# A helical minibinder against a Nocardia DUF4254 protein

The target, a DUF4254 domain-containing protein from Nocardia: MIAIGPTADLPSKYQLLHACRGSVPAGHPLLDGAHRLAVLHARRWSSDRDGVDVVDQARTLLIAELDRWVTGRFPPAHGAASIHTETLGAVIDRLAYYTAAAEAAPNAAELRCLWRKLGELAVAYSDLAAEVRRGVRRLPGCS

The starting binder, 92 residues long: LPEEIRRLFAPLNADQAERAAYRLSERLIDPLWARLIALRADPSGTQADINAVFDEILDLEELIEDLVDAAIDASGGGEPGRRQWRRRFYRR

The two are predicted to dock like this:
């Protein structure tokens, strides 16, 4: 099911996976960003060294844009949220990478391997998104 | 088809729901994987057809996950129970 909640909510991992492949209408910043990141990853494959640098700079700026949106909507409630080594923008970037890699996979075995990695990373996204939501609610460090 | 799947899960407890998820994956998702592999190997296969199969797999996984999560919540498992079964399911 492709459903988008209010613009102030975090998308589901399935909405992001569909968005990385371009299957979701534009409108949510994280979904739009996921699609744009996947396009950048695909472009990277056919780029020379200078083109790779341009693409990577664009990805870095886009990741920062996504993280700024998240922080503005879900500001950290306390220091417990700071124990994470990855941001939502970074996890979305990795989802987009593996989506692009799966589309370029040379055989069925590679495709299945990349799909399993997407599934694992999508679960990690859901875990991190839940923690980001709890930070806004000022939950004690119970998780 | 989604309505039929919802009815299948409605009477199930958490353990029954998880087992049903594996059976549905074998019955519904595994054939979609076979179709996806066949489409990718076919020189006449279109990217649009390939994308449609990917989307169908994702939609089924989402539906199954939602229904198992609901069964776990009804049994008092909550977020830890949902997280634990998801790790098992996506490793299948």
């Amino acid at each position: 099911m492709i459903a988008i909640g209010p613009t102030a909510d975090l998308p589901s991992k399935y909405q992001l996976l569909h968005a990385c492949r371009g299957s979701v209408p534009a409108g949510h910043p994280l979904l739009d960003g996921a699609h744009r990141l996947a396009v950048l990853h695909a472009r990277r494959w056919s780029s020379d060294r200078d083109g790779v640098d341009v693409v990577d700079q664009a990805r870095t700026l886009l990741i920062a844009e996504l993280d700024r949106w998240v922080t503005g909507r879900f500001p950290p409630a306390h220091g417990a949220a700071s124990i994470h080594t990855e941001t939502l923008g970074a996890v979305i970037d990795r989802l987009a990478y593996y989506t692009a890699a799966a589309e370029a996979a040379p055989n069925a075995a590679e495709l299945r391997c990349l799909w399993r990695k997407l599934g694992e990373l999508a679960v990690a996204y859901s875990d991190l998104a839940a923690e980001v939501r709890r930070g806004v609610r000022r939950l004690p460090g119970c998780s | 088809l989604p309505e039929e799947i919802r009815r299948l899960f409605a009477p199930l407890n958490a353990d029954q729901a998880e087992r049903a998820a594996y059976r549905l994956s074998e019955r519904l998702i595994d054939p979609l994987w076979a179709r996806l592999i066949a489409l990718r190997a076919d020189p006449s296969g279109t990217q649009a057809d390939i994308n449609a199969v990917f989307d169908e797999i994702l939609d089924l996984e989402e539906l199954i996950e939602d229904l198992v999560d609901a069964a776990i919540d009804a049994s008092g498992g909550g977020e830890p129970g949902r997280r634990q079964w998801r790790r098992r399911f996506y490793r299948r």

The site is mostly helical. Binder helix 2 lies against target L111, R112 and W115, helix 3 runs past target Y14, H18 and R21, and helix 4 reaches target V123 and D127. Every structure and outcome here is a computed prediction, with nothing measured at the bench.

## The polar contacts of helices 3 and 4

The mutant D59M/E79K scores far below the starting design, our first incumbent. Binder M59 drops the aspartate's hydrogen bond to target H18, while K79 turns a salt bridge with target R134 into a meeting of like charges. Repulsion plausibly contributes, though the replacements cannot be separated.

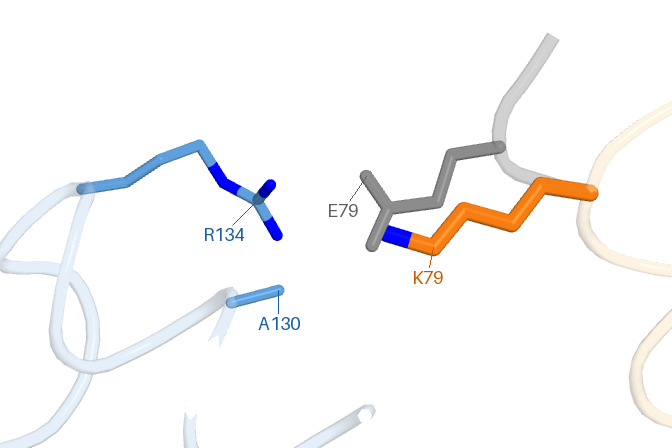
E79K near target A130 and R134, with the old side chain gray, the new one orange and target residues blue. The close-ups each come from a single predicted structure, whose polar contacts are dashed; the text follows the consensus of the predictions, so the two can differ.

D55P/E65Q also falls far below. Binder D55 had hydrogen bonds to target H18 and S23 and a salt bridge to R21; proline only grazes H18 and may distort helix 3. Binder Q65 hydrogen-bonds to target K13 and Y14 but cannot keep the salt bridge to K13.

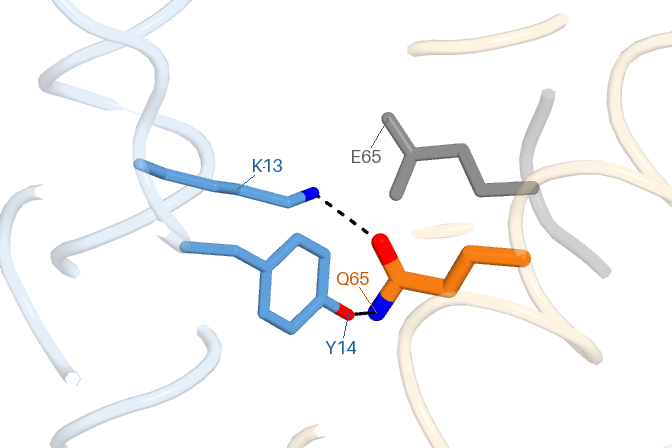
E65Q beside target K13 and Y14.

With L36A/E61K, the design scores below the incumbent. Alanine no longer reaches target L111, and binder K61 gives up the packing and backbone hydrogen bond that glutamate had with target Y14. Either loss could matter.

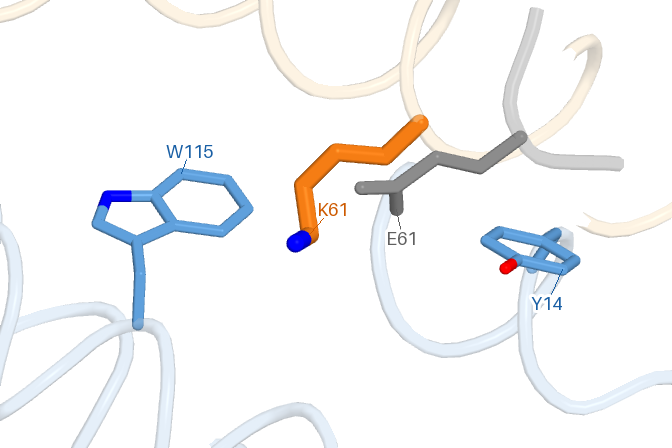
E61K with target Y14 and W115.

F54D/E62Y lands far below, and the model cannot place it reliably. In the incumbent, binder F54 rests against target R21, L111 and W115, and E62 against target Y14. Burying a carboxylate where the ring sat is probably costly, although the bulkier Y62 may share the blame.

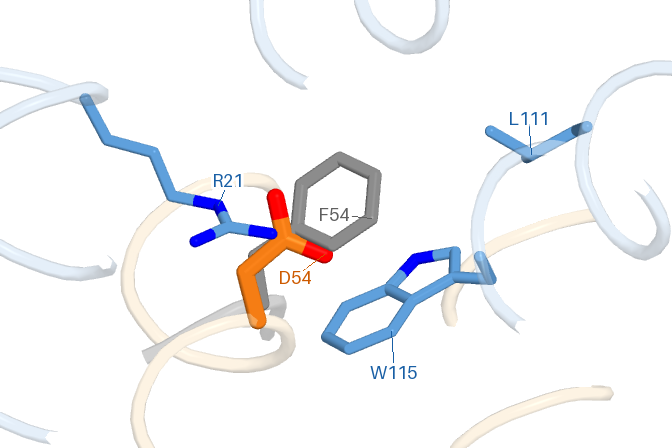
F54D with target R21, L111 and W115.

## Around target L111 and H18

I37Q/E79L scores about level with the incumbent, which stays. The binder shifts, and Q37 trades isoleucine's packing on target A108 for a hydrogen bond to that residue's backbone and contact with W115. Binder L79 loses the salt bridge to target R134, suggesting that this pair is dispensable.

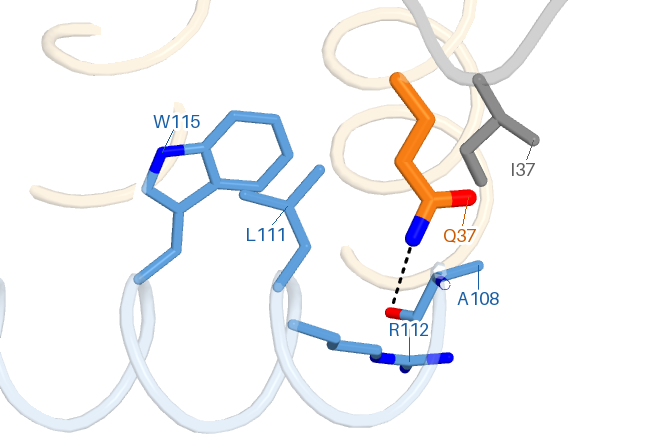
I37Q among target A108, L111, R112 and W115.

L36M/R40M comes in below the incumbent. Both methionines touch target L111, as their predecessors did, and binder M40 adds target N107. What disappears is the arginine's hydrogen bond to the backbone of target A105, a likely cost since methionine has no side-chain donor.

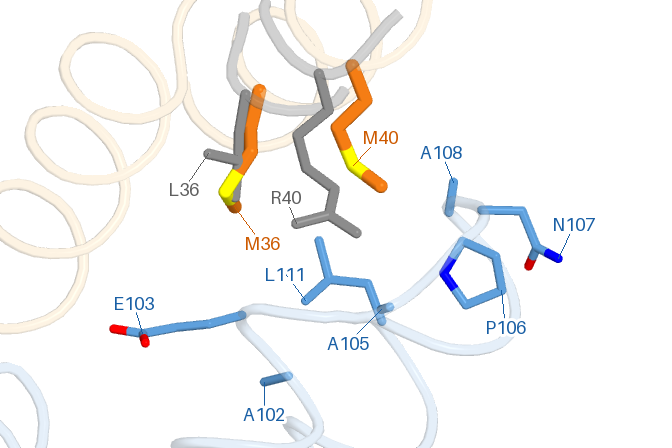
L36M and R40M near target A105, N107 and L111.

D55R/L58I scores above the incumbent and takes its place. Binder R55 lies against target H18 and S23, without aspartate's hydrogen bonds or its salt bridge to R21. Binder I58 keeps leucine's partners, target Y14, L17, H18 and W115. Elsewhere, binder Q47 gains a hydrogen bond to target E103. Slightly better seating may explain the gain, but neither replacement can claim it alone.

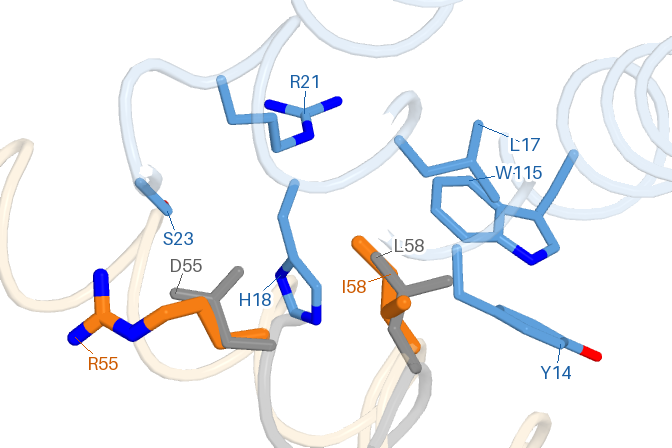
D55R and L58I against target Y14, L17, H18, R21, S23 and W115.

R40N/I50L drops far below the new incumbent and yields no dependable pose. Binder R40 had been hydrogen-bonding to the backbone of target E103 and A105, a span probably too long for asparagine. Binder I50 only brushed target E103, so its contacts offer little explanation.

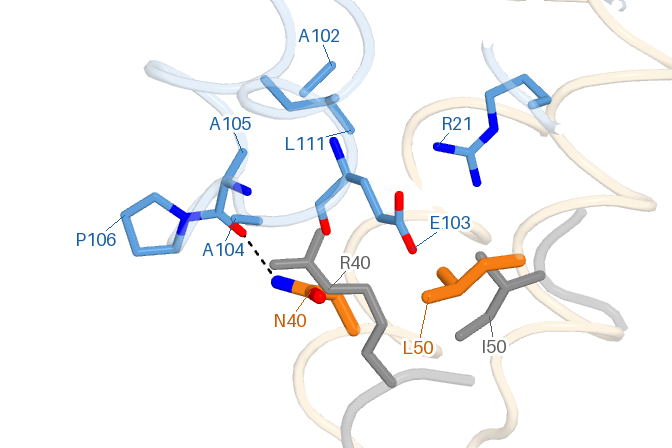
R40N and I50L near target R21, E103, A105 and L111.

W33L/S44N ranks above the incumbent and is carried forward. Binder L33 meets the same target residues as tryptophan, L111, R112 and W115, while binder D30 now touches R112 and I37 reaches L111. The smaller side chain may let helix 2 settle better. Binder position 44, in a loop, has no lasting target contact before or after, though an indirect effect is possible.

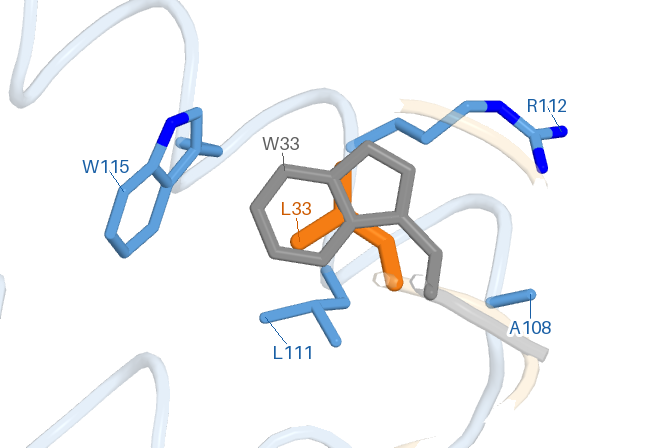
W33L against target A108, L111, R112 and W115.

## Around target W115

E61F/E62D scores far below the incumbent. Binder F61 packs against target Y14 and W115 but cannot accept the hydrogen bond that glutamate took from W115. The shorter D62 still touches target Y14. Further off, binder R91 loses a salt bridge to target E120, so crowding by the ring may be disturbing the wider fit.

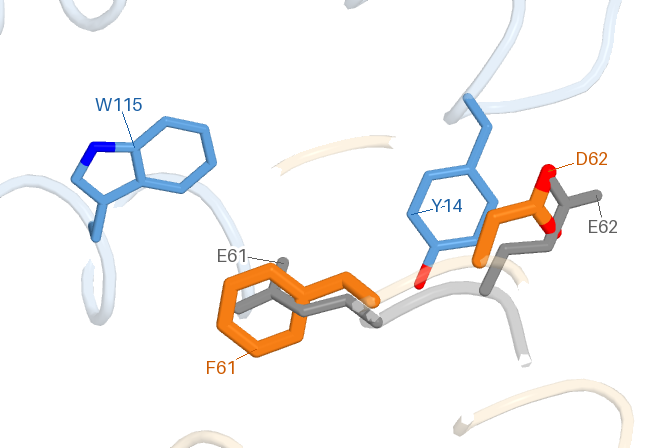
E61F and E62D beside target Y14 and W115.

D30W/L33W finishes below the incumbent. The partners are unchanged: target R112 for binder position 30, and target L111, R112 and W115 for position 33. The contacts therefore explain little, though the result agrees with a preference for leucine over tryptophan at 33.

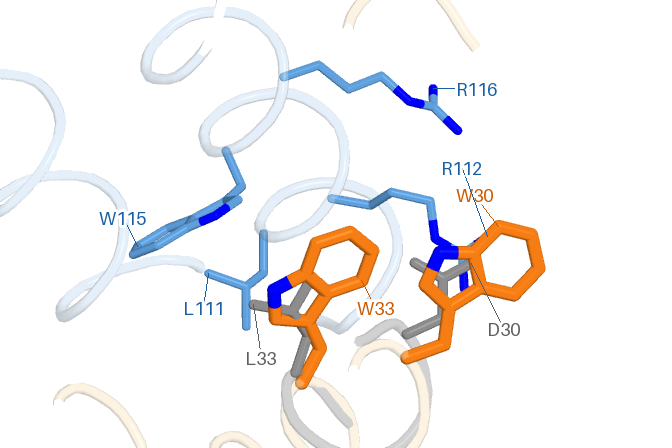
D30W and L33W with target L111, R112, W115 and R116.

For F54K/Y90E, the score is far below the incumbent's. Binder K54 gains a salt bridge to target E103 but leaves W115. Binder Y90 had covered target G119, E120 and V123, whereas glutamate touches only the like-charged E120. The new ion pair apparently cannot repay the packing lost with the aromatic rings.

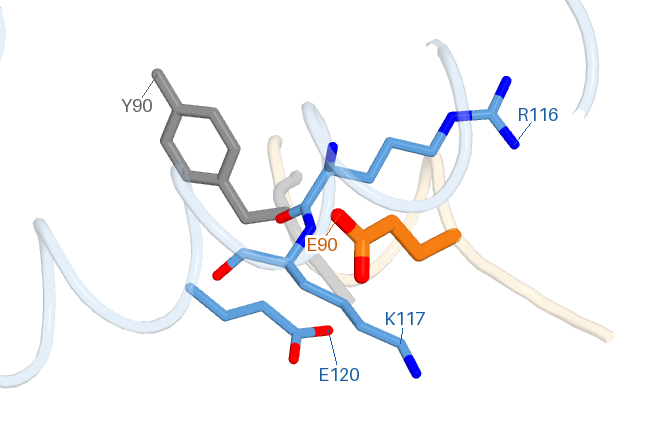
Y90E near target R116, K117 and E120, with the old binder superimposed on the new pose.

D30Q/R40Y scores below the incumbent. Binder Q30 turns a packing contact with target R112 into a hydrogen bond. Binder Y40 lies against target A102, E103 and L111 but lacks arginine's backbone hydrogen bonds, and binder L33 and L36 both come away from L111. Again, packing at position 40 seems a poor substitute for those bonds.

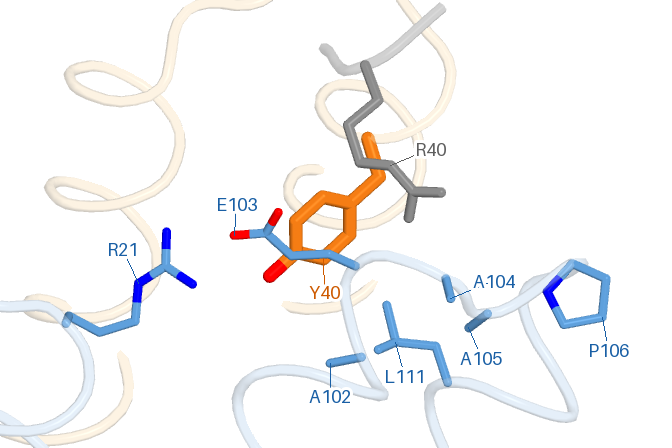
R40Y near target A102, E103, A105 and L111.

L33K/I58Q ends up far below, with no trustworthy placement on the target. In the incumbent, binder L33 and I58 both press on target W115, with L111 and L17 among their respective neighbours. Charged or polar groups would probably shed water here without finding compensating partners.

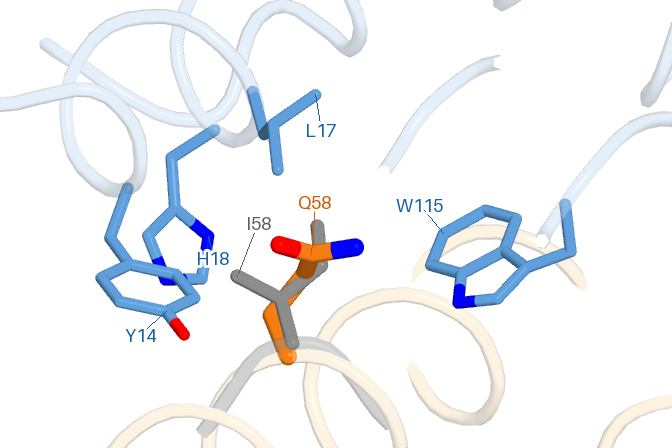
I58Q with target Y14, L17, H18 and W115, the mutant superimposed on the earlier design's pose.

F54V/E61L scores roughly even with the incumbent and is not kept. Binder V54 still contacts target R21 and W115, so nonpolar character may matter more than a ring. Binder L61 retains packing on target W115 without glutamate's hydrogen bonds, and binder D59 loses its bond to target H18. None of these bonds appears essential.

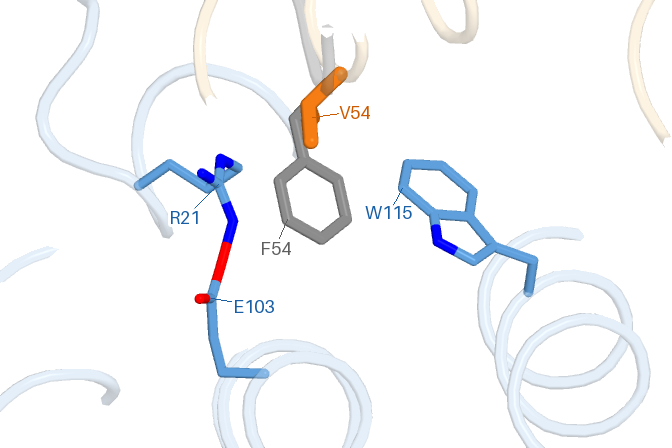
F54V among target R21, E103 and W115.

## The outlying part of helix 2

Y22R/L28V scores above the incumbent and replaces it. Neither binder position makes a sustained target contact, before or after. Elsewhere, binder N51 loses a hydrogen bond to target R21, and binder R92 no longer sits near the like-charged target R116. The contacts do not settle the cause, which may lie within the binder's own fold.

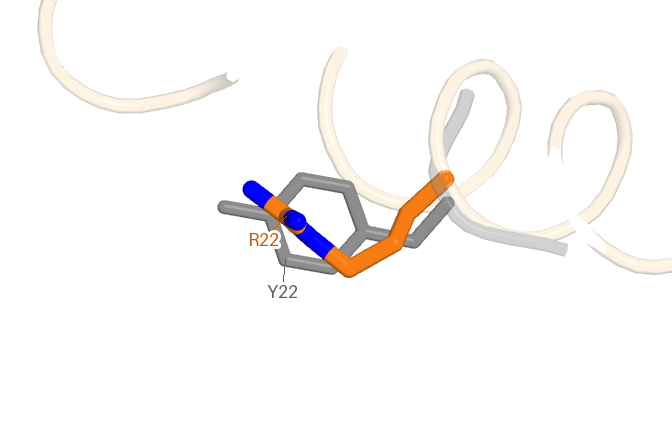
Y22R, with no target residue near enough to be drawn.

## What the target wants

The best design combines D55R/L58I, W33L/S44N and Y22R/L28V. It scores far above the start, and its predicted interface is confident.

The final sequence: LPEEIRRLFAPLNADQAERAARRLSERVIDPLLARLIALRADPNGTQADINAVFREIIDLEELIEDLVDAAIDASGGGEPGRRQWRRRFYRR

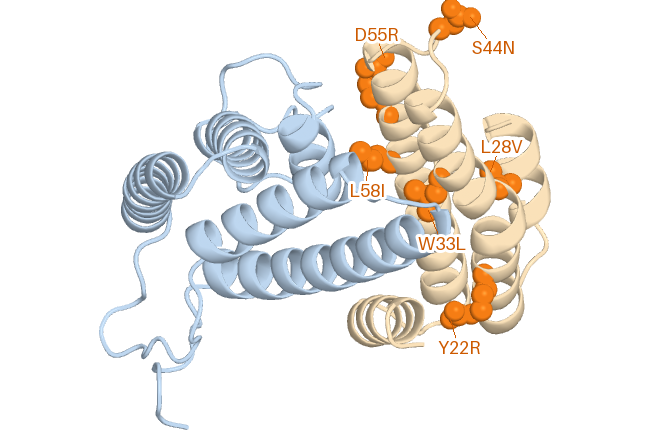
The final complex, with the target pale blue, the binder pale orange and the side chains changed from the start shown as orange spheres.

Because every mutant pairs replacements, preferences at single positions remain inferences. The predictions favor a nonpolar core over target L111, W115, L17 and Y14: leucine at binder positions 33 and 36, isoleucine at 58, and phenylalanine or valine at 54. Binder Y90 extends the packing toward target G119 and V123.

Around that core, they favor arginine at binder position 40, long enough to reach the backbone of target E103 and A105. They also favor keeping binder E65 by target K13 and Y14, and E62 against Y14. Binder position 55 accepts arginine beside target H18 and S23, and 61 accepts glutamate or leucine against target W115.

The predictions argue against charged or polar side chains at binder positions 33, 54 and 58, extra bulk at 30 and 33, and lysine or phenylalanine at 61. Proline at 55, glutamate at 90 and a positive charge facing target R134 also appear only in mutants that score far below their incumbents.